# Minibinder against Candidimonas nitroreducens extradiol dioxygenase

Target sequence: MAILIKHVSLKVGNLERARAFYEEVLGYKHIRTGNSTGLDGDYVVCHMTDGSVDLALEYFGESAEPEAAHSATPGIDHFGMEVEDIEAFLRKIEPWGGKVLIRHSAARVKFKVPGLPTMEIVQAGRWTKPIQAIDMSQA

Starting binder: SPGETRDERVERLMRQARRLRRQARRRQARGLPADFVVVHDPDPDQPPIDPVVFPPEATDEEVERLIRRAVN

Predicted starting complex, target first:
């Protein structure tokens, strides 16, 4: 059984414009918008869903950190999956040269396998539960 | 950082919380969405904690209580 992609994070240059596109053109529903910080500085994250995945729009334009705020190039930042046992997963990637890059919590990590893009793994339910709370039937 | 006391860690995370909360409140004042703030410890020298999530309206006392619980 394949582990499903449940989360995709996009870097965007204009948060409100990006949100409007996904809502109006692609029918996404807003979940919540928050303020946080990470390796690239402070950011605003707007979580949206098509009913299946969590799409996170990340905007660094409100950051005081020059290197994070100044990429004008939109792009995919990372994607993520859910597992029941994060530590068992992390042991499975060790023979592949897998390393934890960031432990956001015991239930949420970013990791790197040589030759592969940065990925995120979280405890089951982290994205699926908020998605299930959204009424996709409303236009 | 190595050698950081629990109180020093809480104070450091409170500075992050206040900074992010201020950013969220500025968005609210502009009529923009700002539903929550997430504080986590990016320091690789510290044990990971569960993210601390609170609404921008939360007071320092409320946020500090959440942070102290998370680092405990």
């Amino acid at each position: 059984m394949a582990i499903l992609i449940k989360h995709v994070s996009l870097k965007v240059g204009n948060l409100e414009r990006a949100r409007a596109f996904y809502e109006e053109v692609l029918g996404y529903k807003h979940i919540r918008t928050g303020n946080s910080t990470g390796l690239d500085g402070d950011y605003v994250v707007c979580h949206m869903t098509d009913g299946s995945v969590d799409l996170a729009l990340e905007y660094f334009g409100e950051s005081a950190e020059p290197e994070a705020a100044h990429s004008a190039t939109p792009g995919i930042d990372h994607f993520g999956m859910e597992v029941e046992d994060i530590e068992a997963f992390l042991r499975k990637i060790e023979p592949w040269g897998g390393k934890v890059l960031i432990r956001h919590s015991a239930a949420r990590v970013k990791f790197k396998v040589p030759g592969l893009p940065t990925m995120e793994i979280v405890q089951a339910g982290r994205w699926t539960k908020p998605i299930q709370a959204i009424d996709m039937s409303q236009a | 950082s190595p050698g950081e006391t629990r109180d020093e860690r809480v104070e450091r995370l409170m500075r992050q919380a206040r900074r992010l909360r201020r950013q969220a409140r500025r968005r609210q004042a502009r009529g923009l969405p700002a539903d929550f703030v997430v504080v986590h410890d990016p320091d690789p020298d510290q044990p990971p904690i569960d993210p601390v999530v609170f609404p921008p309206e939360a007071t320092d006392e409320e946020v500090e209580r959440l942070i102290r619980r998370a680092v405990n």

All structures and effects described here are model predictions, and none has been tested experimentally.

## 1. Q23G, R27E, R30I, V37M

Predicted annotation for Q23G, R27E, R30I and V37M together: strongly affinity-reducing. The starting design remains the incumbent, as the mutant has no reliable placement on the target. In the binder's first helix, Gln23 normally hydrogen-bonds to target Asp42, Arg27 forms salt bridges with target Glu16 and Glu62, and Arg30 also pairs with Glu62. Binder Val37 only grazes the target. Stripping these partners from an acidic patch, and adding a negative charge, is a plausible cause, though no mutation is isolated.

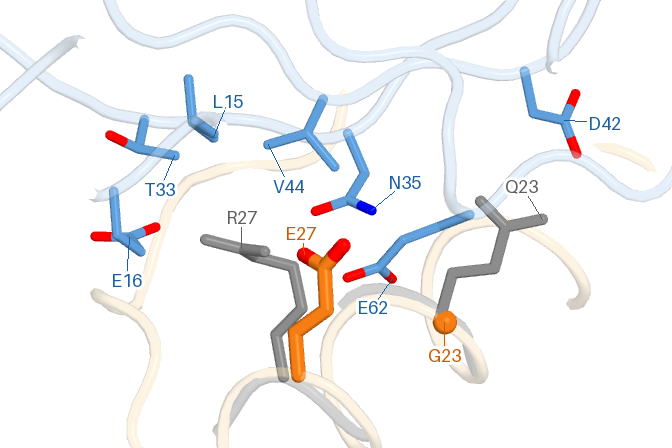
R27E and Q23G near target Glu16, Asp42 and Glu62, with old side chains gray, new ones orange and target residues blue. Each close-up shows one of several predicted models, with close polar atoms joined by dashes; the discussion ignores those that don't recur across predictions.

## 2. D50A

The D50A mutant, built from the incumbent, is predicted to be a much weaker binder. Loop residue Asp50 only brushes target Ser105, and alanine makes no lasting contact. Binder Gln16 also stops packing against target Thr37. These small changes do not explain so large a drop.

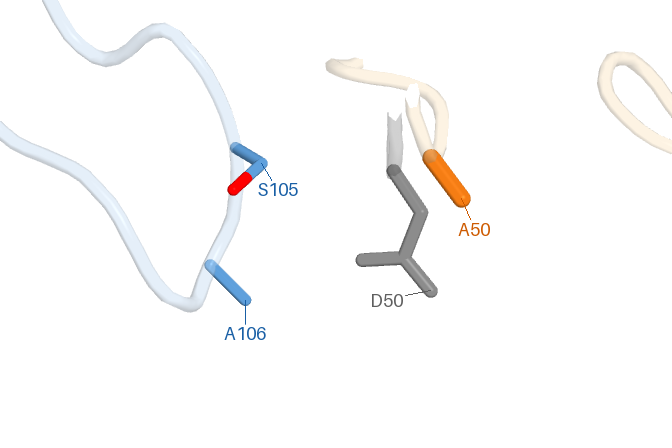
D50A beside target Ser105 and Ala106.

## 3. V38S

If V38S were made, predicted binding would improve, and this mutant becomes the incumbent. In the binder's first strand, valine and serine make the same backbone hydrogen bonds to target Asn35 and Ser36. Binder Asp35 gains packing against target Thr33. The smaller side chain may let the strand settle more closely, but the contacts give no direct explanation.

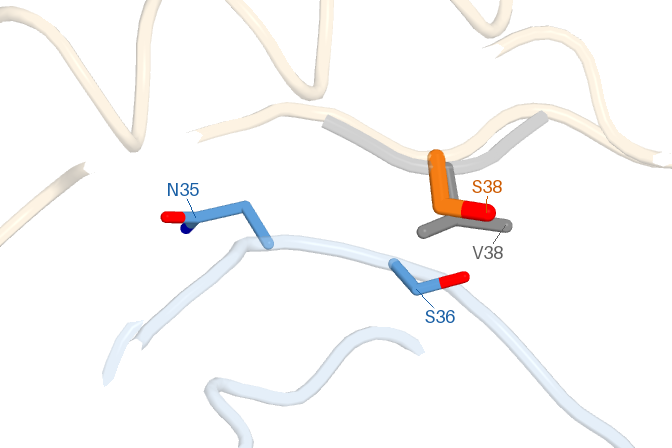
V38S beside target Asn35 and Ser36.

## 4. I49V

Predicted annotation for I49V: roughly affinity-neutral, so the incumbent stays. Loop residue Ile49 grazes target His104 and Ser105, while valine grazes only His104. The deleted methyl group apparently contributes little.

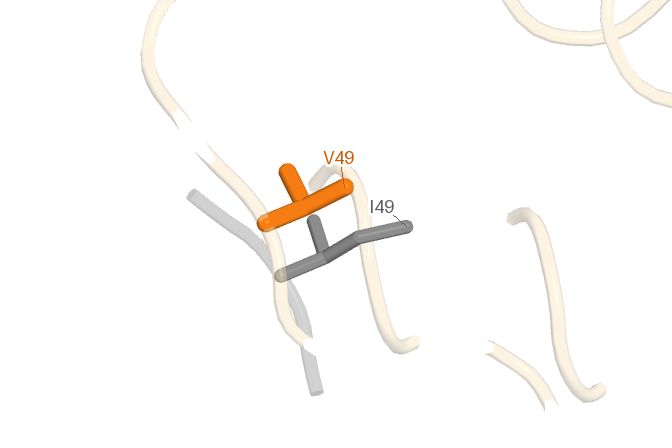
Close-up of I49V, with no target residue near enough to be drawn.

## 5. F36E

Derived from the incumbent, the F36E mutant is modelled as a far weaker binder. Phe36, in the first strand, packs against target Arg32, Thr33 and Gly34 and makes backbone hydrogen bonds to target Thr33 and Asn35. With glutamate, the binder sits differently and keeps only a faint touch on Thr33 from this position. The ring probably helps hold the paired backbones together.

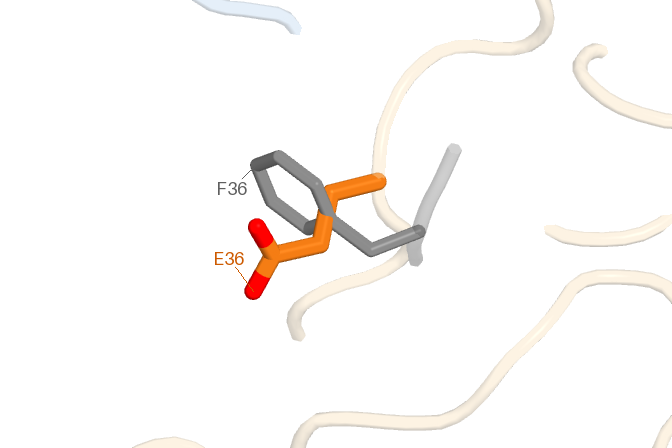
F36E with the old binder laid onto the mutant's pose and no target residue near enough to be drawn.

## 6. Q23Y

With Q23Y, binding is expected to be severely compromised. Helix residue Gln23 packs against target Asp42 and hydrogen-bonds to it. Tyrosine instead meets target Leu15, Glu16 and Thr33, with a hydrogen bond to Glu16, in a changed binding arrangement. The ring may be too bulky for the original site, and its new contacts do not appear to compensate.

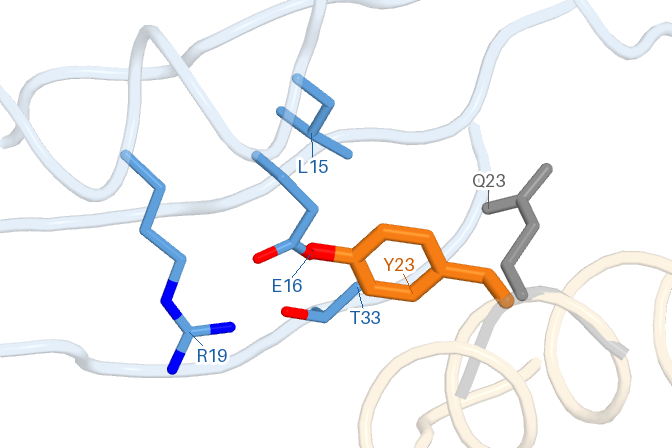
Q23Y near target Leu15, Glu16, Arg19 and Thr33, with the old binder laid onto the mutant's pose.

## 7. R19F, R27L, R30K, F36W

Computed annotation for R19F, R27L, R30K and F36W combined: strongly affinity-reducing. The mutant cannot be placed with confidence. Binder Arg19 loses the charge that pairs with target Asp42, and binder Arg27 the charge that pairs with target Glu16 and Glu62. Lysine keeps position 30 positive, while tryptophan enlarges the strand's ring. Lost salt bridges are a likely factor, but the effects cannot be separated.

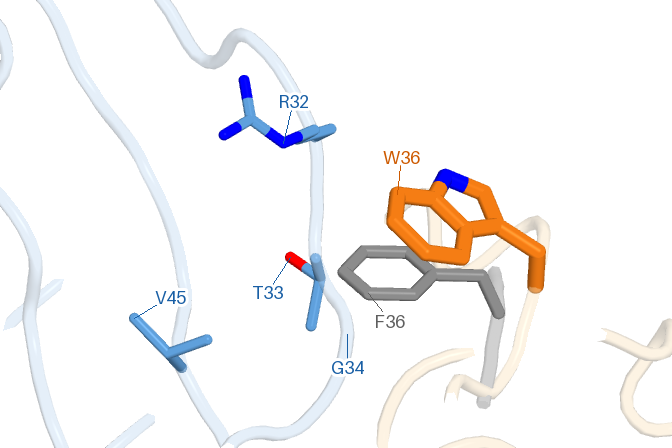
F36W beside target Arg32, Thr33, Gly34 and Val45.

## 8. F36R

Relative to the incumbent, the F36R mutant is predicted to bind much more weakly. Arginine keeps the backbone bonds to target Thr33 and Asn35 and still packs against target Arg32, but this brings two positive charges together. Packing against target Thr33 and Gly34 is lost. Since glutamate also fares poorly here, the missing ring probably matters beyond any repulsion.

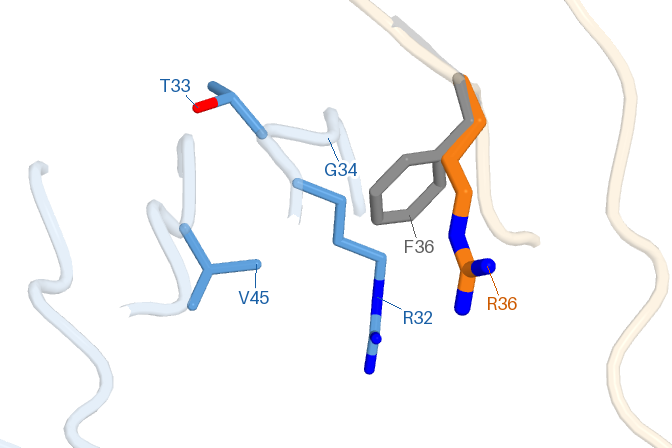
F36R beside target Arg32, Thr33, Gly34 and Val45.

## 9. A34L, D35T, F36L, P48K

If A34L, D35T, F36L and P48K were introduced, modelled binding would be badly compromised. No dependable pose emerges. In the incumbent, Ala34 grazes target Thr33, Asp35 hydrogen-bonds to that residue's backbone, Phe36 covers target Arg32 through Gly34, and Pro48 rests against target Arg103 and Ser105. Three consecutive changes may disturb the entry to the binder's strand, although the loop mutation could also contribute.

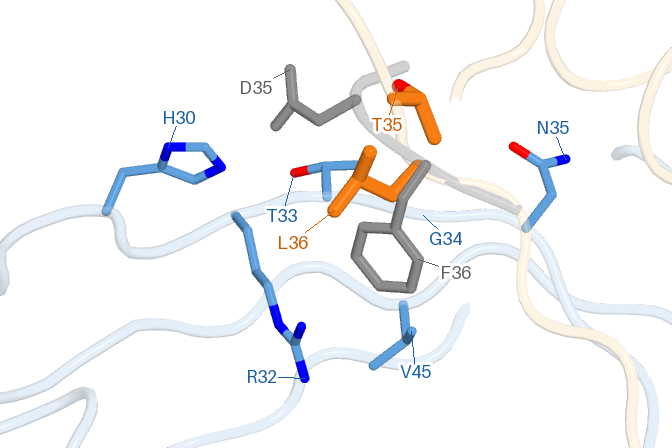
F36L and D35T laid onto the incumbent's pose, near target Arg32, Thr33, Gly34 and Asn35.

## 10. R26P

Predicted annotation for R26P: strongly affinity-reducing. Neither residue makes a persistent target contact. However, binder Ala24 loses its packing against target Asn35, and binder Asp35 shifts its packing from target Thr33 to Arg32. Proline lacks the backbone NH that a helix needs, so it probably distorts the segment carrying binder Gln23, Arg27 and Arg30.

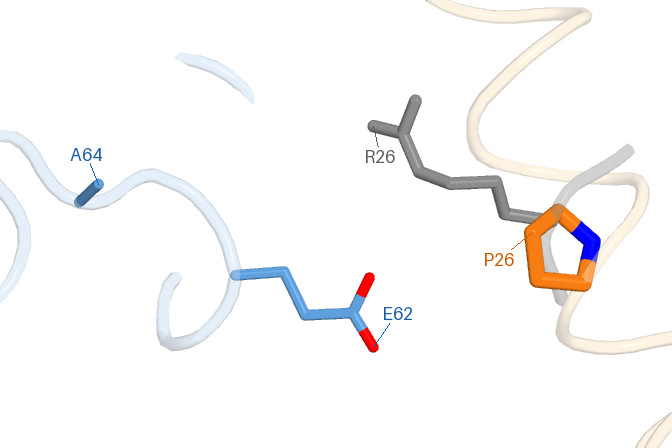
R26P near target Glu62 and Ala64.

## 11. R26Y

The R26Y mutant, made from the incumbent, is the weaker binder in the prediction, though it falls less than R26P. Tyrosine only skims target Glu62, and binder Asp35 stops packing against target Thr33. Both replacements remove a helix-friendly positive residue near an acidic patch, which may matter even without a steady contact.

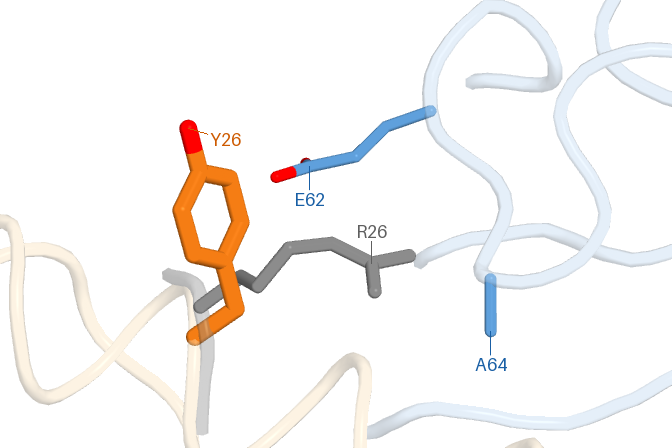
R26Y near target Glu62 and Ala64.

## 12. F36Y, D50A, P51A, V53E

With F36Y, D50A, P51A and V53E, binding is expected to improve, and this mutant becomes the incumbent. Tyr36 preserves phenylalanine's packing and backbone bonds and adds a hydrogen bond to target His47. In the second strand, where valine had no stable contact, Glu53 forms salt bridges with target Arg32 and Arg126. Positions 50 and 51 still only brush target Ser105.

Elsewhere, binder Ile49 gains a backbone hydrogen bond to target Ala106, binder His40 packs against target His104, and binder Asp35 against target Arg32. The new polar contacts plausibly help, but no single mutation can be credited. D50A, very unfavorable alone, is carried forward in this company.

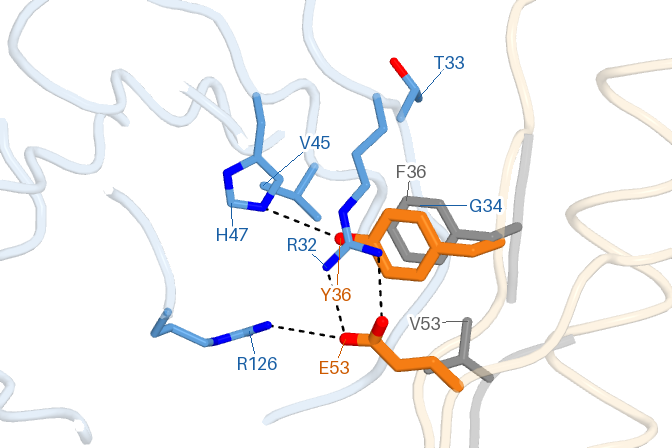
F36Y and V53E near target Arg32, His47 and Arg126.

## 13. R19Y, R27I, Y36H, P48Q

Modelled annotation for R19Y, R27I, Y36H and P48Q together: strongly affinity-reducing. The mutant's position on the target is uncertain. The helix gives up the arginines that pair with target Asp42, Glu16 and Glu62. Histidine shortens the side chain that reaches target His47, and glutamine replaces the proline resting against target Arg103. Any of these could contribute.

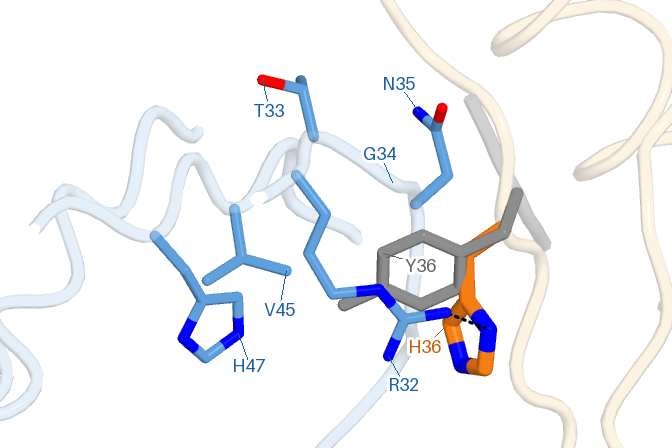
Y36H near target Arg32, Thr33, Gly34 and His47.

## 14. I49P

Built from the incumbent, the I49P mutant is computed to be a far weaker binder, with no trustworthy pose. Ile49 now shares a backbone hydrogen bond with target Ala106. Proline cannot donate such a bond and restricts the loop's shape. Given the earlier tolerance of valine, the backbone seems to matter more than side-chain size.

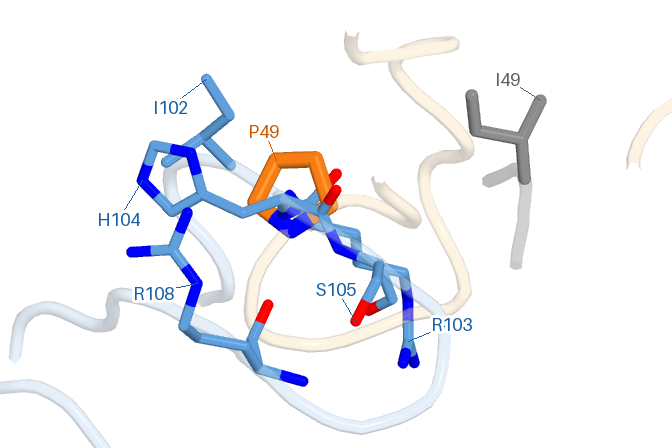
I49P laid onto the incumbent's pose, near target Arg103, His104 and Ser105.

## 15. H40E

If H40E were made, binding would be improved according to the model, so this mutant becomes the incumbent. Loop residue His40 hydrogen-bonds to the backbone of target Thr37 and packs against target Thr37, Ile102 and His104. Glutamate instead packs against His104 and Ser105 and forms a salt bridge with target Arg108. Binder Pro42 picks up Ile102, while binder Pro48 leaves target Arg103. The new charge pair probably outweighs the losses.

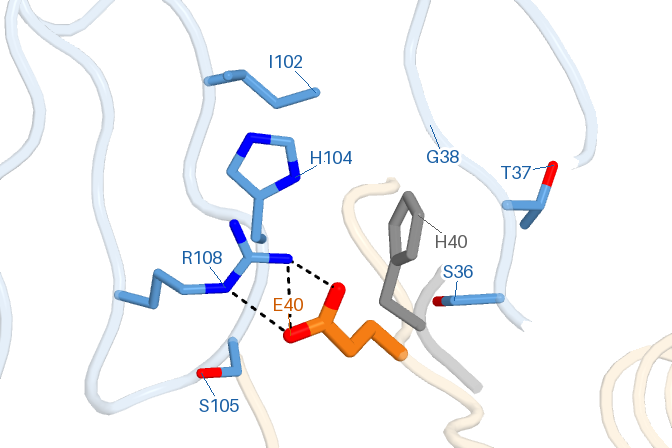
H40E near target Thr37, Ile102, His104, Ser105 and Arg108.

## 16. R27K

Predicted annotation for R27K: strongly affinity-reducing. Lysine keeps the packing against target Val44 and Glu62 and the salt bridge to Glu62, but no longer pairs with target Glu16. Binder Arg30 also loses its bridge to Glu62. Positive charge alone appears insufficient, perhaps because arginine's longer reach and broad guanidinium group let it span both glutamates.

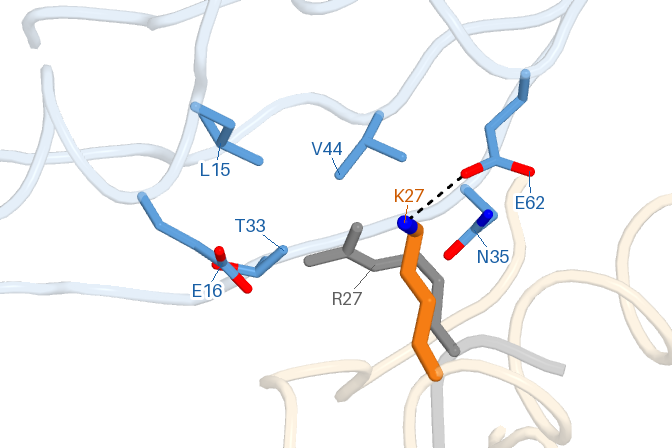
R27K near target Glu16, Val44 and Glu62.

## What this target wants from a binder

The best design is the mutant from trial 15, carrying F36Y, V38S, H40E, D50A, P51A and V53E. It has a confidently modelled interface and is predicted to bind far better than the starting design.

Final sequence: SPGETRDERVERLMRQARRLRRQARRRQARGLPADYVSVEDPDPDQPPIAAVEFPPEATDEEVERLIRRAVN

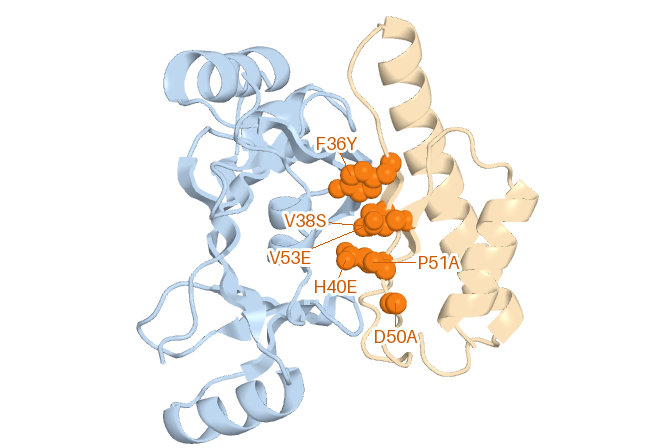
The whole final complex, with the target pale blue, the binder pale orange and side chains that differ from the start as orange spheres.

The predictions favor an intact helix that presents Arg19 and Gln23 to target Asp42, and Arg27 and Arg30 to the target's Glu16 and Glu62 patch. Single mutations support keeping Gln23, Arg27 and nearby Arg26, whereas Arg19 and Arg30 are changed only in combinations.

Along target residues 32 to 36, the predictions favor backbone pairing through binder positions 35, 36 and 38, with phenylalanine or tyrosine at 36 and a small serine at 38. Binder glutamates suit the target's arginines, with Glu40 facing Arg108 and Glu53 facing Arg32, although Glu53 is never tried alone. Binder position 49 needs a backbone able to bond with target Ala106.

In the binder, the predictions argue against charge at 36, a bulky ring at 23, lysine at 27, proline at 26 or 49, and D50A on its own.